# A nanobody against a DUF465 protein

A lone tyrosine is the only aromatic residue in this mostly helical, glutamate-rich site on a DUF465 domain-containing protein from Candidatus Schekmanbacteria.

Target: MEDIESLIKTLKSQNEEYRNLEKSHKEYEEQLRELDKIRYPSPEETIEINRIKKLKLQGKDRMESILNEFKRKLETSRA

Starting nanobody: QVQLVETGGGLVQAGGSLRLSCAASGSISSIYAMGWFRQAPGKEREFVATINLIDGYTYYADSVKGRFTISRDNGKNMVYLQMHSLKPEDTAIYYCAAGKPFIRLSSGRVDYWGQGTQVTVSS

Backbone model:
Amino acid sequence: MEDIESLIKTLKSQNEEYRNLEKSHKEYEEQLRELDKIRYPSPEETIEINRIKKLKLQGKDRMESILNEFKRKLETSRA
Amino acid sequence: QVQLVETGGGLVQAGGSLRLSCAASGSISSIYAMGWFRQAPGKEREFVATINLIDGYTYYADSVKGRFTISRDNGKNMVYLQMHSLKPEDTAIYYCAAGKPFIRLSSGRVDYWGQGTQVTVSS
């Protein structure tokens, strides 16, 4: 459990919310790649692009919060 | 490829209600949104409603707000259009659409179309 990749793998095996957030993050990235192909987006398209960016950022922030809480629990259980 | 099949069209009296269904099958991982367009005789196909399949966000054309509701059935790749307070002006062929997020009213963002289902609202 010393590197971040191993920690994330363990967290994903134990935490359904984290798995769902990771899936949504990937889906929002794919949506943004499709929307980025729009050369001159309309006002409605711009609003939708910004909405998806906000949801992606919020999801990533929640994932980091879950990860940090998991790290703290591991440190407490060792102490 | 994705196939879209509409059901639920028909003849209804003005003021009545109707529910359209659309089933998606095939390579559904390539679609991010589903929605409805309609085309009245002699008019261009117009946007009606859309739902984002990731977060459930909905968007409606102004002409149908408050009267129509788009919804989805989680895990079954089904979307529904519940229509209330129908008017003769709602008479059209209703097309299910799927593809990229539907944030424009143009059909250029649609990857897949259904065959359409006729809705006729009599006065």
């Amino acid at each position: 459990m010393e590197d971040i990749e191993s920690l994330i793998k363990t967290l994903k095996s134990q935490n359904e919310e984290y798995r769902n957030l990771e899936k949504s993050h990937k889906e929002y990235e794919e949506q943004l790649r499709e929307l980025d192909k729009i050369r001159y987006p309309s006002p409605e398209e711009t609003i939708e692009i910004n909405r998806i960016k906000k949801l992606k950022l919020q999801g990533k922030d929640r994932m980091e919060s879950i990860l940090n809480e998991f790290k703290r629990k591991l440190e407490t259980s060792r102490a | 490829q994705v196939q879209l099949v509409e059901t639920g069209g028909g003849l209804v009296q003005a003021g009545g209600s109707l529910r359209l269904s659309c089933a998606a099958s095939g390579s559904i991982s390539s679609i991010y949104a589903m929605g409805w367009f309609r085309q009245a005789p002699g008019k261009e196909r117009e946007f009606v409603a859309t739902i984002n399949l990731i977060d459930g966000y909905t968007y409606y054309a102004d002409s149908v707000k408050g009267r129509f509701t788009i919804s989805r059935d989680n895990g079954k790749n089904m979307v529904y259009l519940q229509m209330h307070s129908l008017k003769p002006e709602d008479t059209a062929i209703y097309y299910c659409a799927a593809g990229k997020p539907f944030i424009r009213l143009s059909s250029g963002r649609v990857d897949y179309w259904g065959q359409g289902t006729q809705v006729t609202v009599s006065s």

All structures and binding effects here are predicted by computation, not measured. Each design is built on and compared with the template, the best design so far. Mutations are always in the nanobody, and numbering runs sequentially along each chain, not by an antibody scheme.

## The CDR2 and CDR3 loops

What does I54P/D55E/R104F do, given that Ile54 lies against target Glu27 and Tyr28, Asp55 forms a salt bridge with target Arg51, and Arg104 has no steady partner? It underperforms in silico, with no reliable binding pose. Proline may distort CDR2, or the longer glutamate may misplace the charge.

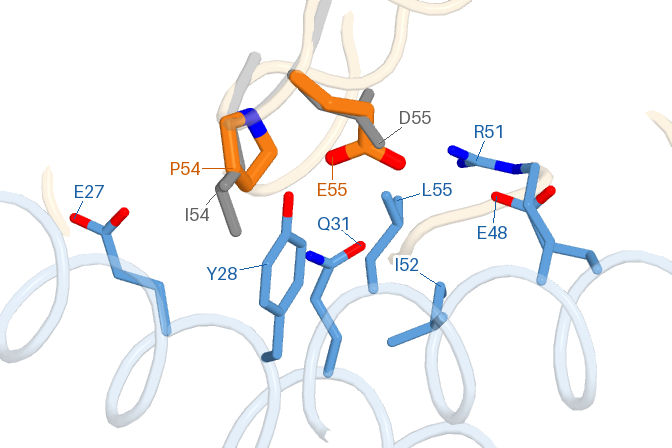
I54P and D55E, laid onto the template's pose near target Tyr28 and Arg51, with old side chains gray, new ones orange and target residues blue. Only one of the repeated predictions is pictured each time, with dashes for its possible hydrogen bonds; the text counts only contacts that most of the models share.

How does P101Q/I103Y/R109L fare, when these CDR3 residues touch target Gln31, Glu44 and Glu48, and Ile38, respectively? Computed binding goes down, and the nanobody cannot be placed with confidence. Three contact points change together, so none can be singled out.

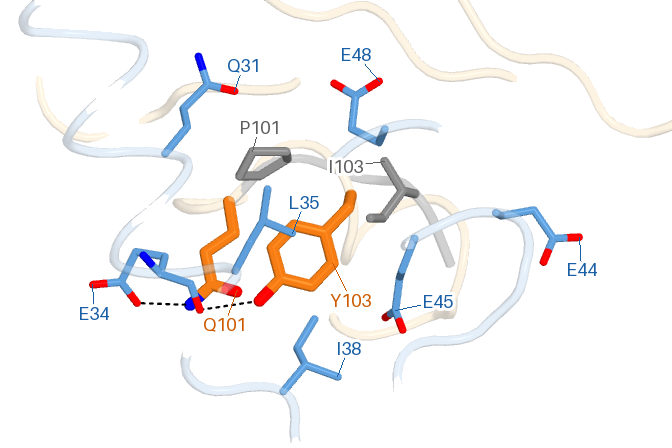
I103Y and P101Q near target Gln31, Glu44 and Glu48.

What happens with R104T alone, where the arginine has no lasting contact? The design comes out ahead in the prediction and becomes the template. Thr104 has no steady partner either, but nanobody Phe102 now rests on target Glu44, so any benefit may be indirect.

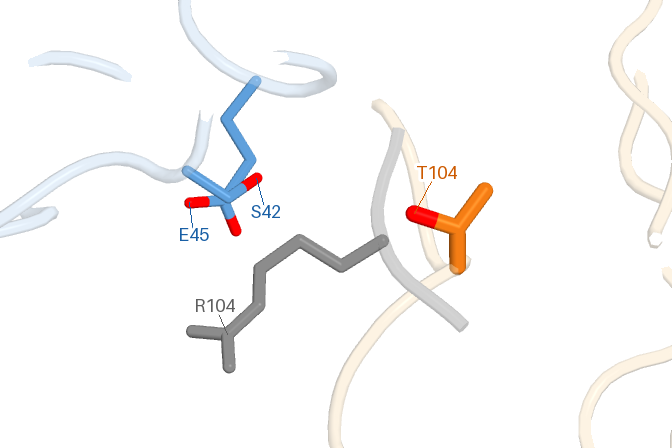
R104T near target Ser42 and Glu45.

What follows from D55P/P101W/L105H, with Asp55 paired to target Arg51, Pro101 against target Gln31, Glu34 and Leu35, and Leu105 against target Glu45? It is predicted to destabilize the complex severely, and no clear pose emerges. The salt-bridging charge is gone, and tryptophan may be too large for proline's place.

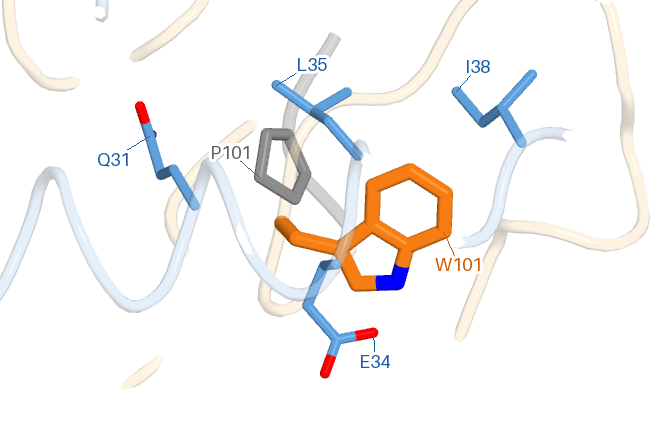
P101W near target Gln31, Glu34 and Leu35.

Consider Y57D/F102R/R109V: what happens when Tyr57 (on target Arg51), Phe102 (on target Glu44, Glu45 and Glu48) and Arg109 (on target Ile38) all change? It falls far behind in the prediction, without a dependable pose. The new charges look complementary, but may not replace the packing of two aromatic rings.

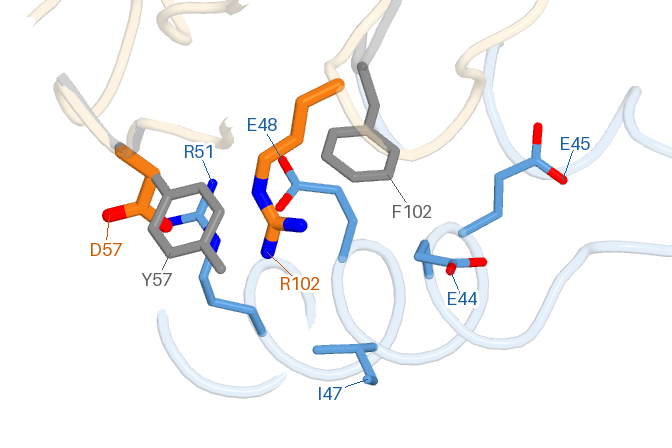
F102R and Y57D, laid onto the template's pose near target Glu44, Glu48 and Arg51.

What of Y59F/P101T/L105E, where Tyr59 touches target Glu44, Pro101 target Gln31, Glu34 and Leu35, and Leu105 target Glu45? Computed binding rises sharply, making this the template. Phe59 adds target Glu48, Thr101 keeps target Gln31 and Leu35, and Glu105 has no steady contact.

Nanobody Phe102 leaves its three glutamates, while nanobody Tyr32 reaches target Glu27. Nanobody Lys100 gains a salt bridge to target Glu30 and a backbone hydrogen bond to target Gln31. Removing proline may let CDR3 settle differently, though no mutation is isolated.

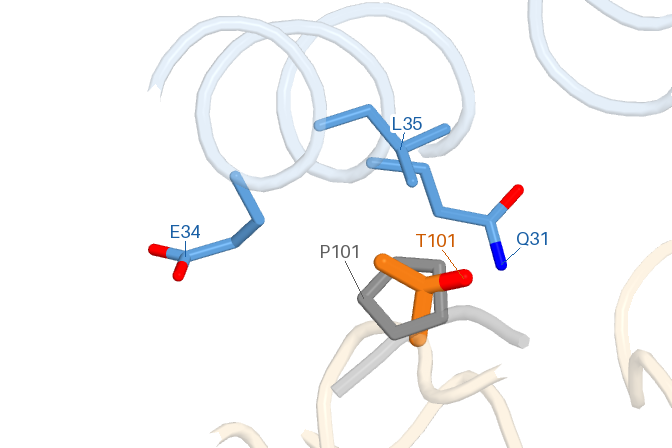
P101T near target Gln31, Glu34 and Leu35.

## Around target Tyr28, Arg51 and Glu44

What is the effect of D55G, now that Asp55 both packs against and hydrogen-bonds to target Tyr28 while pairing with target Arg51? This single mutation is predicted to weaken binding greatly, leaving the pose uncertain. Glycine has no side chain, so the aspartate's link between these two residues probably anchors CDR2.

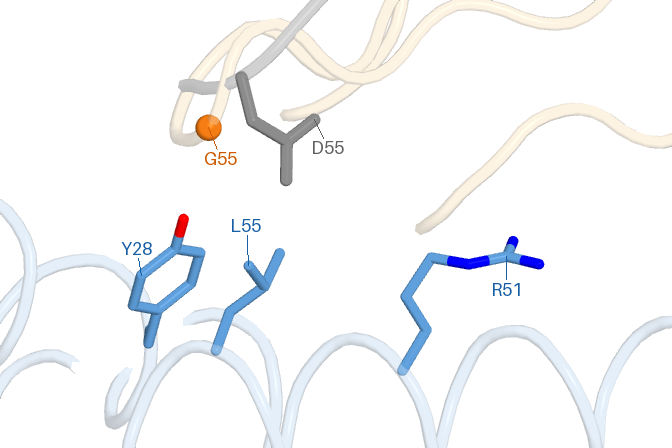
D55G near target Tyr28 and Arg51.

Where does I28T/T104R/E105P land, given that only Thr104 has a steady contact, with target Glu44? Computed binding is essentially unchanged, and the template stays. Arg104 just grazes target Ser42 and Glu45, and nanobody Lys100 packs against target Glu30. Thr28 in CDR1 and Pro105 find no partner, consistent with peripheral roles.

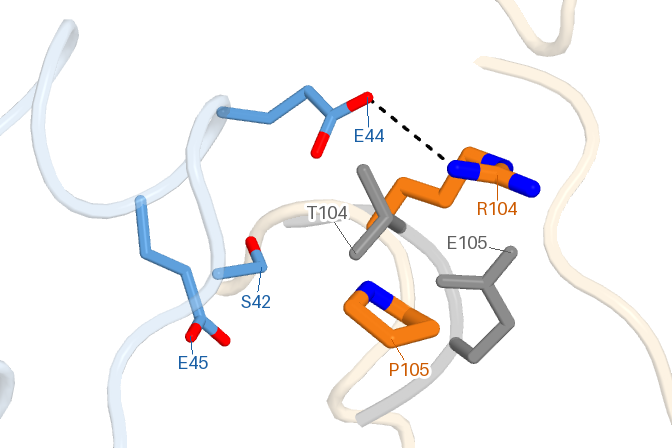
T104R and E105P near target Ser42, Glu44 and Glu45.

How does D55T/T104Y/R109A compare, with Asp55 on target Tyr28 and Arg51, Thr104 on target Glu44, and Arg109 on target Ile38? It underperforms badly in silico and yields no trustworthy pose. Threonine can hydrogen-bond but cannot form a salt bridge, a plausible cause among the three changes.

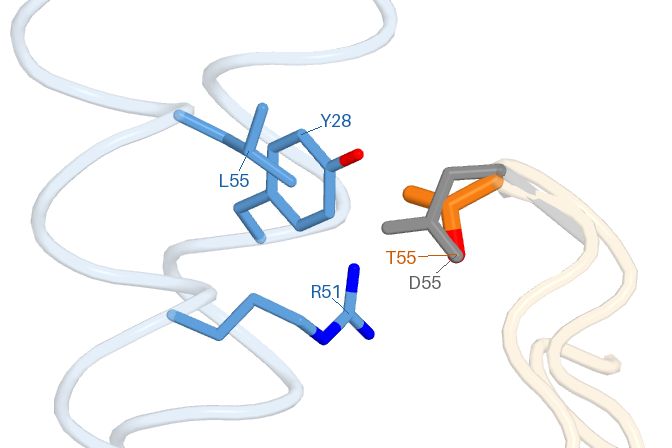
D55T, laid onto the template's pose near target Tyr28 and Arg51.

What about D55N/F59I/I103L, where Asp55 links target Tyr28 and Arg51, Phe59 meets target Glu44 and Glu48, and Ile103 meets both glutamates plus target Glu45? Computed binding drops steeply, with no settled pose. Asparagine keeps aspartate's shape without its charge, though altered packing on the glutamates could also matter.

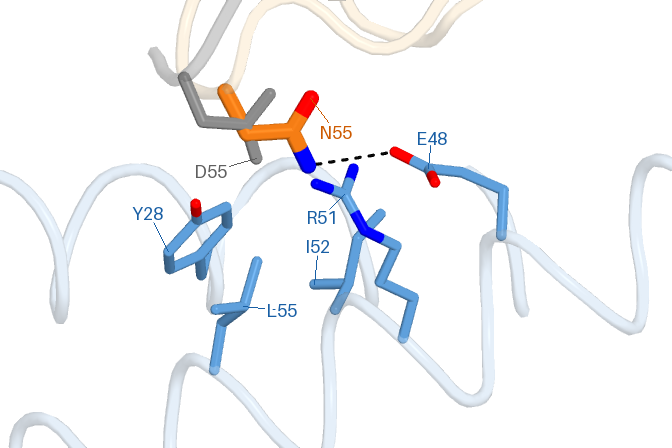
D55N near target Tyr28 and Arg51.

What does I28T/F59Y/T104R bring, with Ile28 lacking a steady partner, Phe59 against target Glu44 and Glu48, and Thr104 against target Glu44? It is predicted to stabilize the complex and becomes the template. Tyr59 keeps the ring contacts and hydrogen-bonds to both the side chain and backbone of target Glu48. Arg104 rests on target Ser42, while Thr28 remains unengaged. The restored hydroxyl is the likeliest contributor, since the other two mutations gave no gain when combined with E105P.

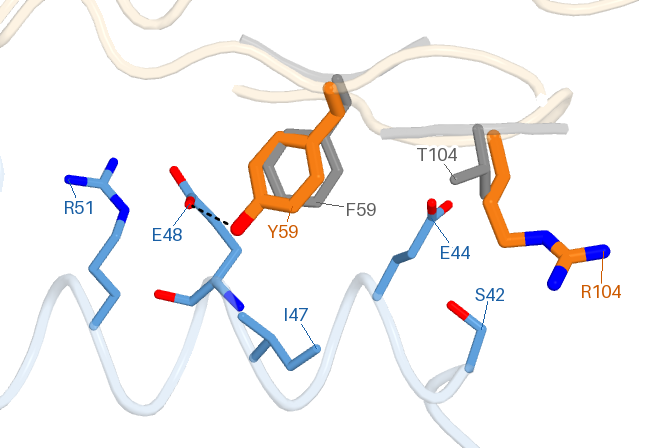
F59Y and T104R near target Ser42, Glu44 and Glu48.

## The helix from target Ser24 to Glu34

What results from Y32R/D55S/Y57I? In CDR1, Tyr32 lies along target Glu27, Glu30 and Gln31 and hydrogen-bonds to Glu30, while Asp55 holds target Tyr28 and Arg51, and Tyr57 also touches that arginine. The design comes out far behind in the prediction, with its placement unresolved. A positive charge near the glutamates apparently cannot offset losing two rings and the aspartate.

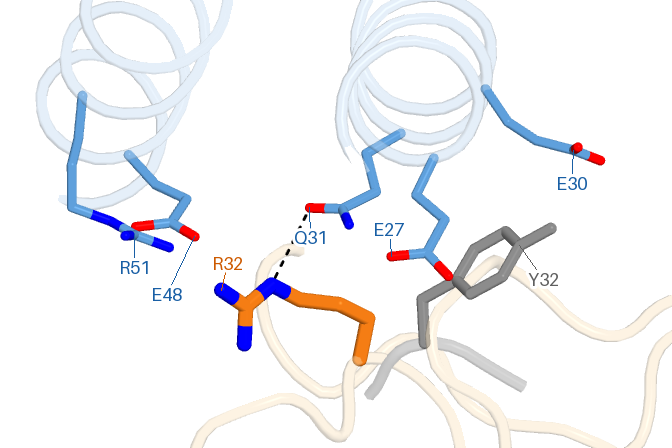
Y32R near target Glu27, Glu30 and Gln31.

How does I54F perform, where isoleucine sits against target Glu27, Tyr28 and Gln31? It is predicted to weaken binding substantially. Phe54 keeps target Glu27 and Tyr28 but trades Gln31 for Ser24, and the pose shifts. Nanobody Tyr32 leaves target Glu27 and Glu30 for Leu35 and Glu48, and nanobody Phe102 touches target Glu44. The ring seems too bulky for the original arrangement.

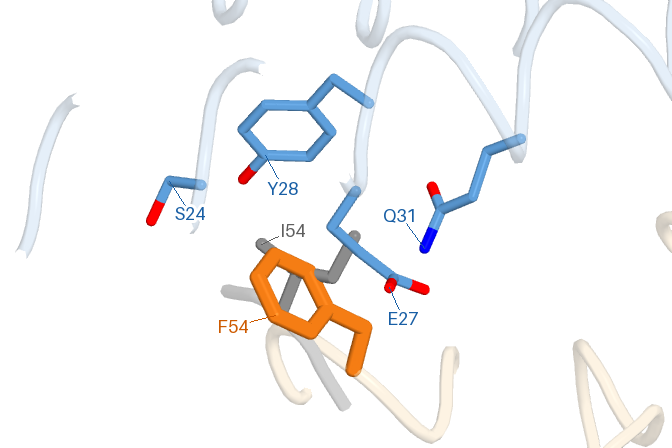
I54F near target Ser24, Glu27, Tyr28 and Gln31.

And I54L, which replaces the same isoleucine on those three residues with its isomer? It underperforms in silico, though less severely. Leu54 retains target Glu27 and Tyr28 but loses Gln31, and a new salt bridge from nanobody Lys76 to target Glu27 does not compensate. Isoleucine's branching close to the backbone probably fits this surface better.

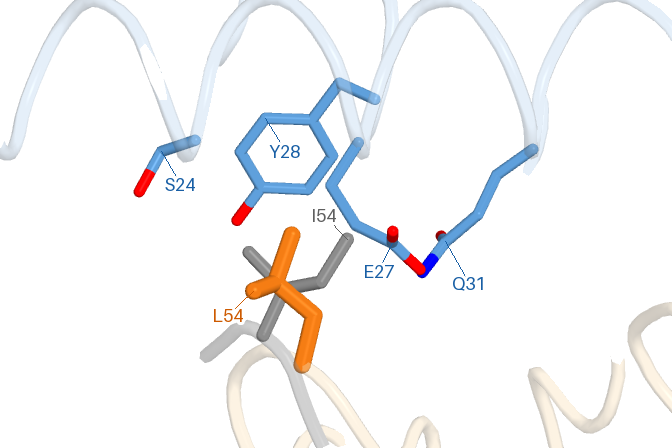
I54L near target Glu27, Tyr28 and Gln31.

What comes of Y32T/I54Y/Y57W, with Tyr32 on target Glu27, Glu30 and Gln31, Ile54 on target Glu27, Tyr28 and Gln31, and Tyr57 on target Arg51? Computed binding goes far down, and no convincing pose remains. Tyr54 may crowd the site as phenylalanine seemed to, and Thr32 may be too short to reach target Glu30.

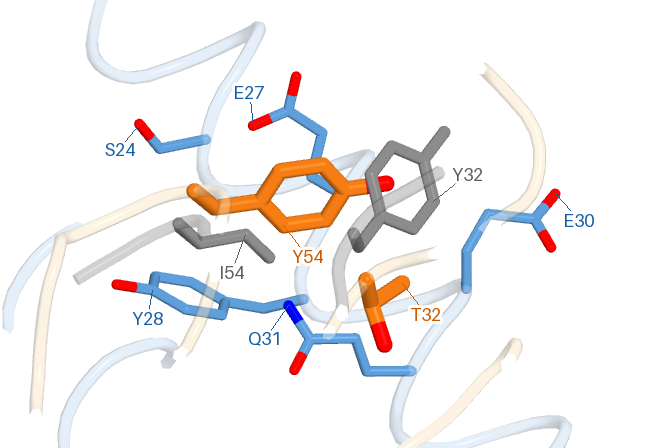
I54Y and Y32T near target Glu27, Tyr28, Glu30 and Gln31.

How does Y32W/D55E/I103V fare, when Tyr32 hydrogen-bonds to target Glu30, Asp55 links target Tyr28 and Arg51, and Ile103 covers target Glu44, Glu45 and Glu48? It is predicted to destabilize the complex markedly, giving no reliable pose. Each swap preserves chemical class but changes size, suggesting that exact fit matters at one or more of these positions.

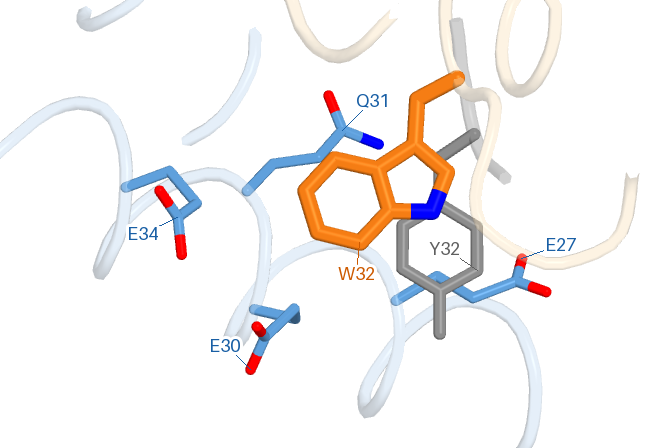
Y32W near target Glu27, Glu30 and Gln31.

## What the target wants

The best design is the template produced by I28T/F59Y/T104R. Positions 59 and 104 have reverted, so it differs from the start only by I28T/P101T/L105E. It far outperforms the start in silico and has a confidently predicted interface.

Best nanobody: QVQLVETGGGLVQAGGSLRLSCAASGSTSSIYAMGWFRQAPGKEREFVATINLIDGYTYYADSVKGRFTISRDNGKNMVYLQMHSLKPEDTAIYYCAAGKTFIRESSGRVDYWGQGTQVTVSS

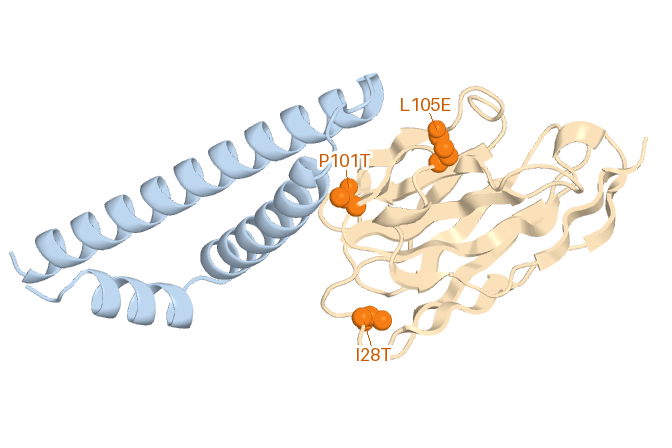
The whole final complex, with the target pale blue, the nanobody pale orange and side chains that differ from the start as orange spheres.

The predictions favor a short acidic side chain at nanobody position 55, linking target Tyr28 and Arg51, and isoleucine at 54, fitted against target Glu27, Tyr28 and Gln31. Single mutations support both.

With less direct evidence, they favor nanobody tyrosines at 32 and 59, which combine ring packing with hydrogen bonds to target Glu30 and Glu48, and at 57, against target Arg51. In CDR3, the best design places a small threonine at 101 against target Gln31 and Leu35, isoleucine at 103 across target Glu44, Glu45 and Glu48, and arginine at 109 on target Ile38. Nanobody Asn52 and the Lys100 backbone hydrogen-bond to target Gln31, though neither is mutated. Nanobody positions 28, 104 and 105 appear more tolerant.

The predictions argue against replacing Asp55, enlarging or reshaping Ile54, and trading aromatic packing for charge simply because the target offers an opposite charge nearby.